Engineer: The target is the YDG domain of the human E3 ubiquitin-protein ligase UHRF2.

Target sequence: GPIPGIPVGSTWRFRVQVSEAGVHRPHVGGIHGRSNDGAYSLVLAGGFADEVDRGDEFTYTGSGGKNLAGNKRIGAPSADQTLTNMNRALALNCDAPLDDKIGAESRNWRAGKPVRVIRSFKGRKISKYAPEEGNRYDGIYKVVKYWPEISSSHGFLVWRYLLRR

Starting minibinder: SDAEAEELLDEVENEAEEEAADAADGGDAADDEIAIRQIRRMLAIFERSGLDRSGRDRRDYLHLRRILRRLLRRRAQ

Backbone model:
Amino acid sequence: GPIPGIPVGSTWRFRVQVSEAGVHRPHVGGIHGRSNDGAYSLVLAGGFADEVDRGDEFTYTGSGGKNLAGNKRIGAPSADQTLTNMNRALALNCDAPLDDKIGAESRNWRAGKPVRVIRSFKGRKISKYAPEEGNRYDGIYKVVKYWPEISSSHGFLVWRYLLRR
Amino acid sequence: SDAEAEELLDEVENEAEEEAADAADGGDAADDEIAIRQIRRMLAIFERSGLDRSGRDRRDYLHLRRILRRLLRRRAQ
């Protein structure tokens, strides 16, 4: 059914409370979606120092690229990201055929699948639009384009997305 | 101090998010298990730091306990 009417500007101190409210279903994951359908919501938390947030537009960086052989749960990326799982889900929101080699730019960004965006205070390190504390629902954005690039901070490939409202 | 407790709570959330970052079209059960561990750690920080006693902190503490009970009940089903 429909998401309960949660006004833009609603805030929650902790991520598990955002999930309890129903705005972003995963208690801990940054993107909620299905890799064969698209993304429904994401949390913008400033995970990469080279992200840019202008309010009505921001860049988002995919997940993955860490050694997951059971040894390292926290730390710097150590491998290229791939356009799979939630990275693929977010790319599917872009109004363009999926391209997992060079990315794509939407033909008409307003026709893209909507994404609920939550800004976390953790994004304050890169964004003046992040709340000073907690997590804030900032409404619907759409994926304008996505592309692979080598991250300047660690030298491995990441998938980058431009979102606009 | 309260500032130290907030930093620890942030660290617990960051660690949980890292665990979840590469989940495939992950099941709710896997997300729930990470959340259960996270909330238990958060509750311990509240209790050790005295943040479970009054005001907004107590309200959040009690809310986290309700979420934990719900998650544990769901796991048992």

Analyst: All structures and effects here are predicted, not measured, and real binding may differ.

Engineer: Is the binder improved by L71Y, in helix 3?

Analyst: It appears not; predicted binding is about the same. Leu71 grazes the target's His27, while tyrosine only brushes its Ser19 and Glu20 in a shifted pose. The starting design remains the current lead.

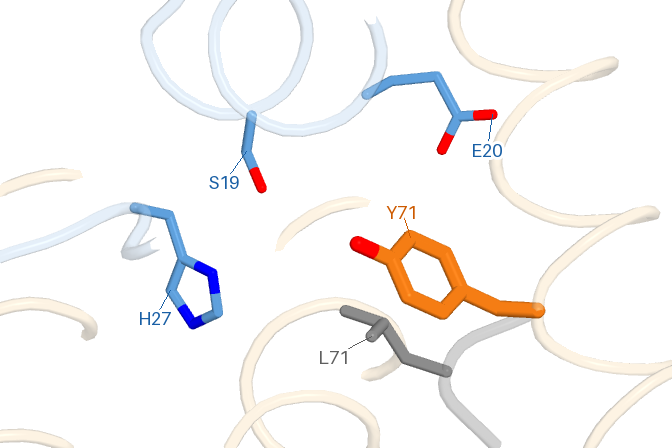
L71Y, with the old side chain gray, the new one orange, and target Ser19, Glu20 and His27 blue. Throughout, dashed lines are the polar contacts of just the one model drawn; the text follows the consensus of the predictions, so the two can differ.

Engineer: Does the D60S variant, also in helix 3, hold onto the target as well?

Analyst: Yes, about as well in the prediction. Asp60 forms a salt bridge with target Arg13 and a hydrogen bond with target Gln17. Serine hydrogen-bonds to that arginine instead, which may compensate. The change is not kept.

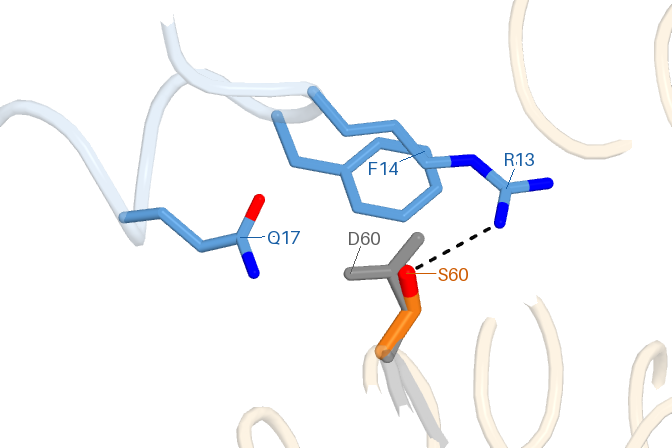
D60S with target Arg13, Phe14 and Gln17.

Engineer: A colleague thinks E6F with A20F, in helix 1, weakens binding. Is that true?

Analyst: No, predicted binding is stronger, and this becomes the current lead. Phe6 trades a salt bridge with target Arg13 for packing against it, while Phe20 extends alanine's contact with target Val28 to Gly29. Added packing may help, but neither change is isolated.

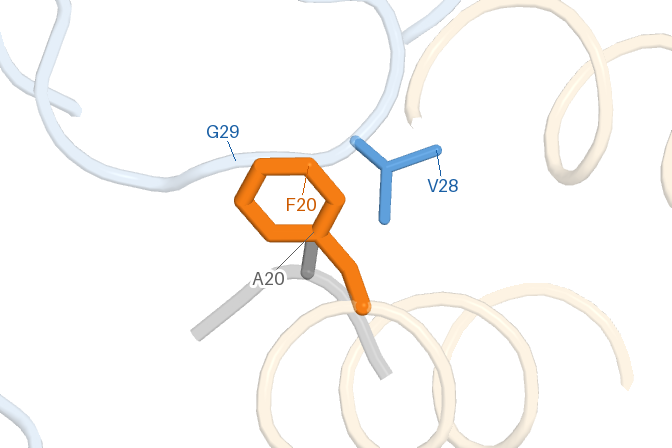
A20F with target Val28 and Gly29.

Engineer: Would M42V in helix 2 with R56E in helix 3 make binding worse or better?

Analyst: Worse, by prediction, so both are dropped. Valine still touches target Phe14, but Glu56 loses arginine's salt bridge to target Glu133 and its packing against target Arg13. The charge reversal is a plausible cause, though valine may contribute.

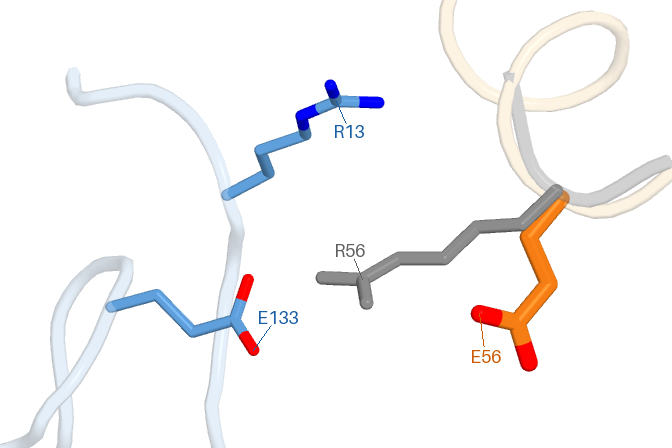
R56E with target Arg13 and Glu133.

Engineer: Do E17I and E18A in helix 1, with D31A in helix 2, improve the binder?

Analyst: It appears not; predicted binding worsens. Ile17 loses the salt bridge to target Lys122, Ala18 the hydrogen bond to target Ile74's backbone, and Ala31 the hydrogen bonds to target His27 and Val28. Nonpolar side chains cannot replace these links, and any of the losses could matter.

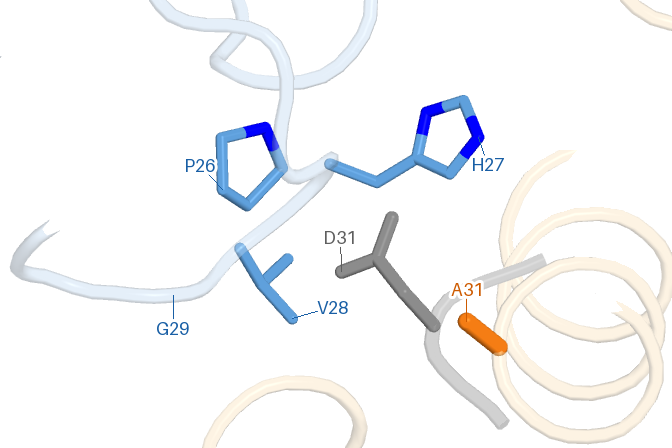
D31A with target Pro26, His27, Val28 and Gly29.

Engineer: With F20K and D22A in helix 1, does it hold on as well as the current lead?

Analyst: No, it is expected to hold less well. Lys20 still lies against target Val28 and Gly29, but a charged side chain may suit that patch poorly. Ala22 also gives up aspartate's contact with target Lys72.

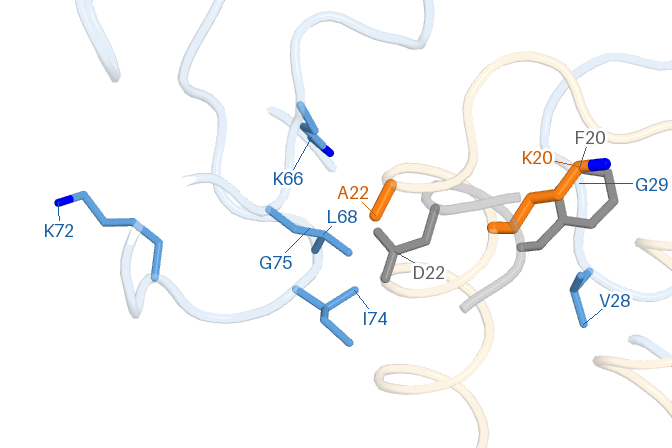
F20K and D22A with target Val28, Gly29, Lys66, Lys72 and neighbouring residues.

Engineer: My colleague expects D31F alone to bind more poorly. What is your opinion?

Analyst: The prediction agrees. Asp31 hydrogen-bonds to the target's His27 side chain and the backbone of its His27 and Val28, whereas phenylalanine finds no lasting contact. This loop seems to favor a small hydrogen-bond acceptor, which also fits the earlier alanine variant.

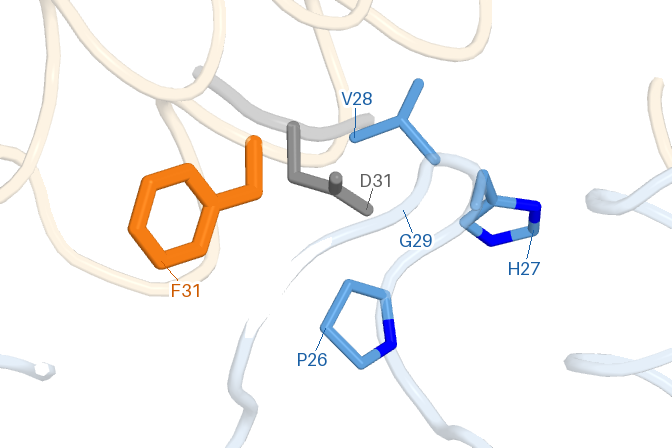
D31F with the target loop from Pro26 to Gly29.

Engineer: Hypothetically, would M42Q make binding worse or better?

Analyst: Slightly better, as computed, and it joins the current lead. Methionine rests against target Phe14, which the more polar glutamine hardly reaches, so the local contacts don't explain the gain. Elsewhere, binder Asp10 gains a salt bridge to target Arg13, and binder Arg56 no longer crowds that like charge, which may help.

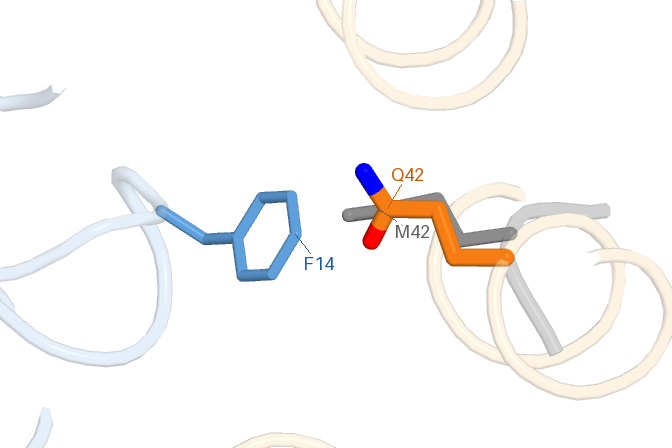
M42Q with target Phe14.

Engineer: Is the binder improved by D60T with L64I, in helix 3?

Analyst: It appears not; modelled binding weakens. Both positions still touch target Phe14, but Thr60 loses the hydrogen bond to target Gln17, which Ile64 now contacts. Both new residues are beta-branched and might also strain the helix.

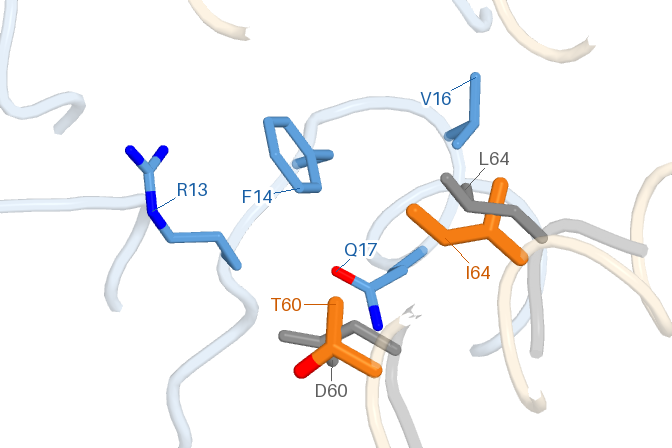
D60T and L64I with target Arg13, Phe14, Val16 and Gln17.

Engineer: Does the N14D variant, in helix 1, hold on as well?

Analyst: Yes, about as well by prediction. A hydrogen bond to target Lys122 becomes a salt bridge, perhaps adding little because other binder acids already pair with that lysine. Asn14 stays.

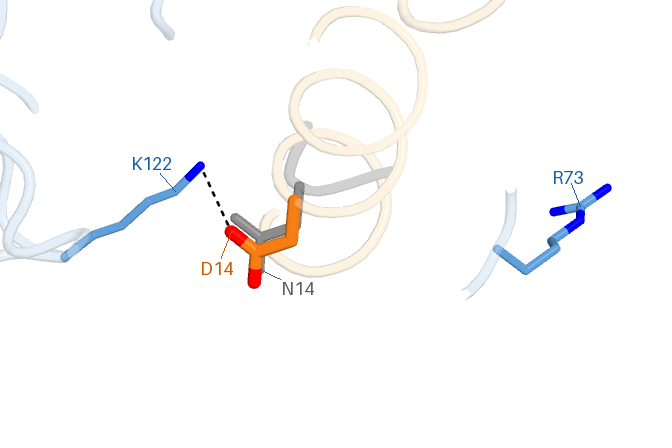
N14D with target Arg73 and Lys122.

Engineer: Is my colleague justified in thinking that L9K, in helix 1, binds more poorly?

Analyst: Yes, predicted binding is far weaker. Leu9 sits against target Phe14, while lysine finds no stable partner. The pose shifts, and binder Glu13 loses its hydrogen bond to target Arg15's backbone. The hydrophobic contact probably helps seat this helix.

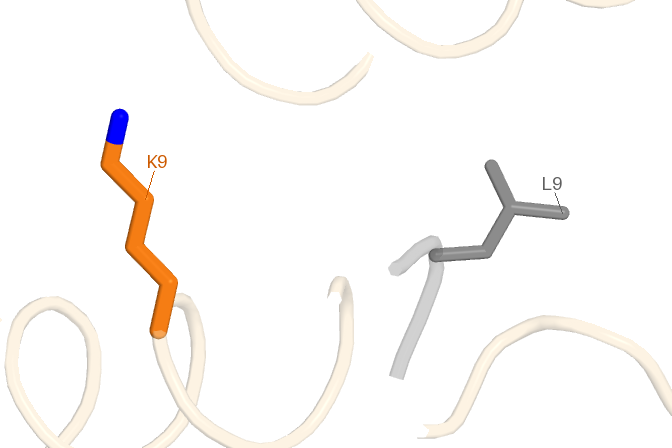
L9K, with the old binder overlaid on the new pose.

Engineer: Would L9R with L64M be worse or better?

Analyst: Far worse in the prediction, again with a shifted pose. Arg9 touches target Phe14 and Phe121 but brings positive charge beside target Arg13. Met64 keeps its contact with target Phe14 and adds Val16 and Gln17. Given the lysine result, charge at position 9 is the likelier problem.

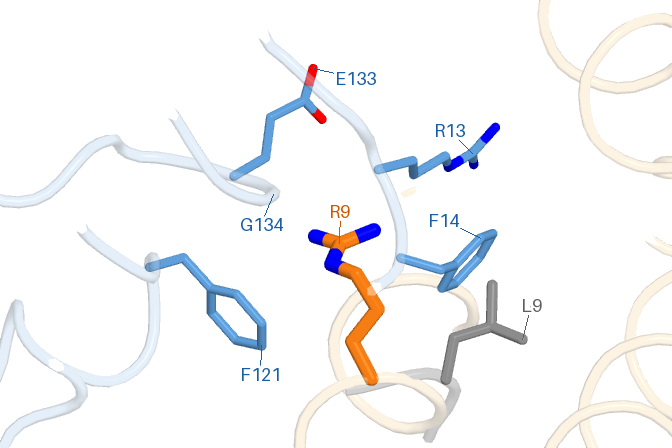
L9R with target Arg13, Phe14 and Phe121, the old binder overlaid on the new pose.

Engineer: Does F6K improve the binder?

Analyst: It appears not; computed binding hardly changes. Both side chains only skim target Arg13 here, suggesting that position 6 contributes little. Phe6 stays.

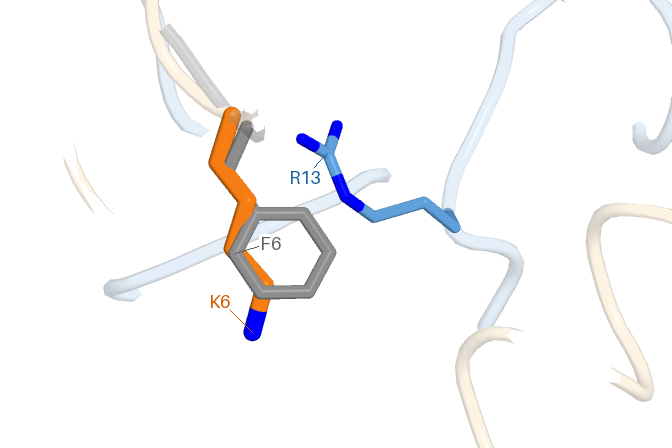
F6K with target Arg13.

Engineer: With I39L and R40E in helix 2 and H63S in helix 3, does it hold on as well?

Analyst: Yes, and it is predicted to hold better, making this the current lead. Leu39 keeps the contact with target Val16, and position 40 has no steady partner before or after. The smaller Ser63 retains the hydrogen bond to target Gln17 while shedding histidine's packing, and binder Leu64 now meets that glutamine. The contacts don't single out a cause.

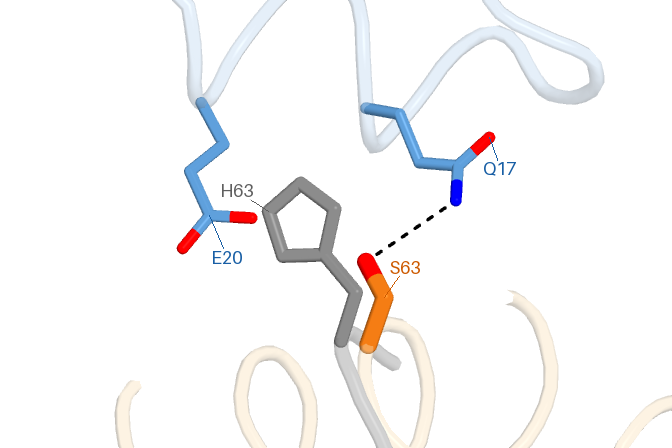
H63S with target Gln17 and Glu20.

Engineer: My colleague thinks reverting with F6E and F20A weakens binding. Do you agree?

Analyst: No, predicted binding is comparable. Glu6 only grazes target Arg13, where phenylalanine packs, and Ala20 keeps target Val28 but loses Gly29. The pair's earlier advantage is not evident in this background, for reasons the contacts leave unclear. The current lead keeps both phenylalanines.

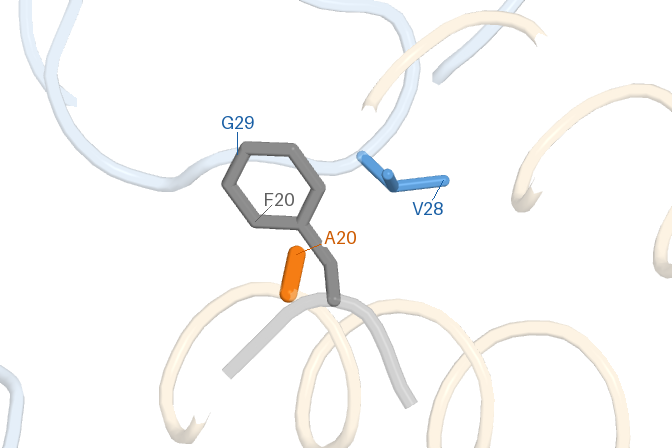
F20A with target Val28 and Gly29.

Engineer: Would E17D in helix 1 with Q38Y in helix 2 make binding worse or better?

Analyst: Far worse, as modelled. Glu17 reaches target Arg15, Lys122 and Val28, but the shorter aspartate keeps only the lysine salt bridge. Tyr38 presses against target Val16 and Val28, which glutamine merely brushes, and hydrogen-bonds to target His27's backbone. Lost reach, added bulk or both could be responsible.

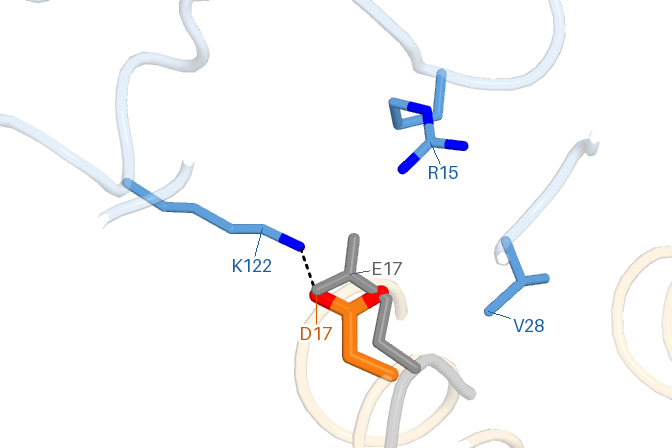
E17D with target Arg15, Val28 and Lys122.

Engineer: Is the binder improved by A35F with Q38Y, both in helix 2?

Analyst: It appears not; predicted binding is far weaker. Phe35 extends alanine's contact with target His27 to Val28, Tyr38 only grazes target Arg73, and binder Asp31 loses contact with target Pro26. Two large rings may disturb the fit against this loop. Both Tyr38 variants fare badly, though neither isolates it.

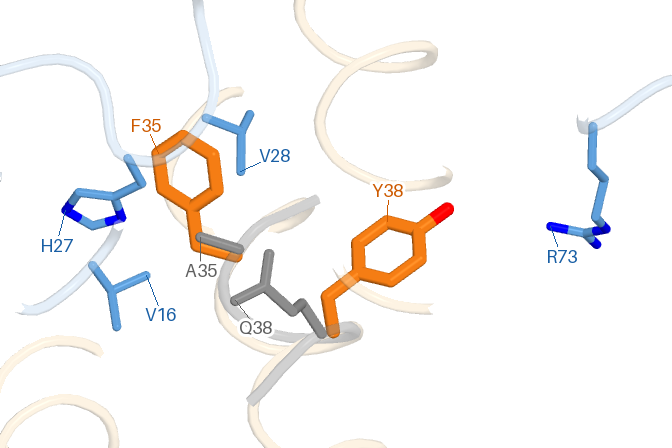
A35F and Q38Y with target Val16, His27, Val28 and Arg73.

Engineer: Which design comes out best overall?

Analyst: The one carrying E6F, A20F, I39L, R40E, M42Q and H63S. It is predicted to bind far better than the start, with a confidently modelled interface.

Final sequence: SDAEAFELLDEVENEAEEEFADAADGGDAADDEIAIRQLERQLAIFERSGLDRSGRDRRDYLSLRRILRRLLRRRAQ

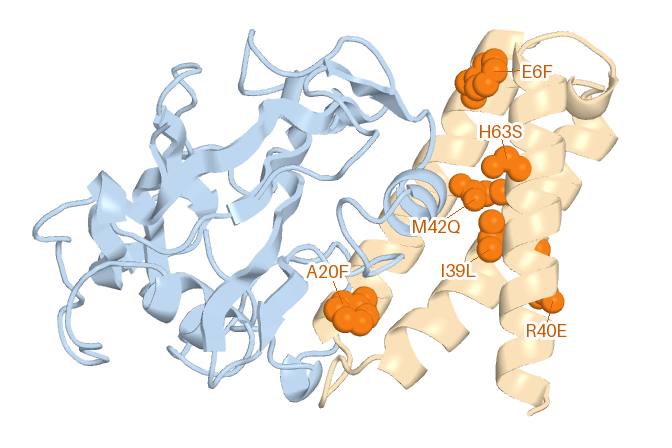
The final complex, with the target pale blue, the binder pale orange and side chains that differ from the start as orange spheres.

Engineer: What does this target want from a binder?

Analyst: The predictions favor hydrophobic cover for the target's Phe14 and Val16, supplied by binder Leu9, Leu39, Phe46, Leu64 and Ile67. The evidence is clearest for Leu9. They also favor a small acceptor, binder Asp31, against the target backbone from His27 to Gly29.

Around these sit complementary charges. Binder Asp10, Glu13 and Glu17 face the target's Arg13, Arg15 and Lys122, while binder Arg56 and Arg70 pair with its Glu133 and Glu20. Small polar residues at binder positions 60 and 63 hydrogen-bond to target Gln17. Binder positions 6, 14 and 71 appear more tolerant.

The predictions argue against positive charge at binder position 9 and nonpolar replacements for Asp31. Less certainly, because the changes come in combinations, they disfavor replacing the binder's Glu17, reversing the charge at 56, lysine at 20, beta-branched residues at 60 and 64, and large rings at 35 and 38.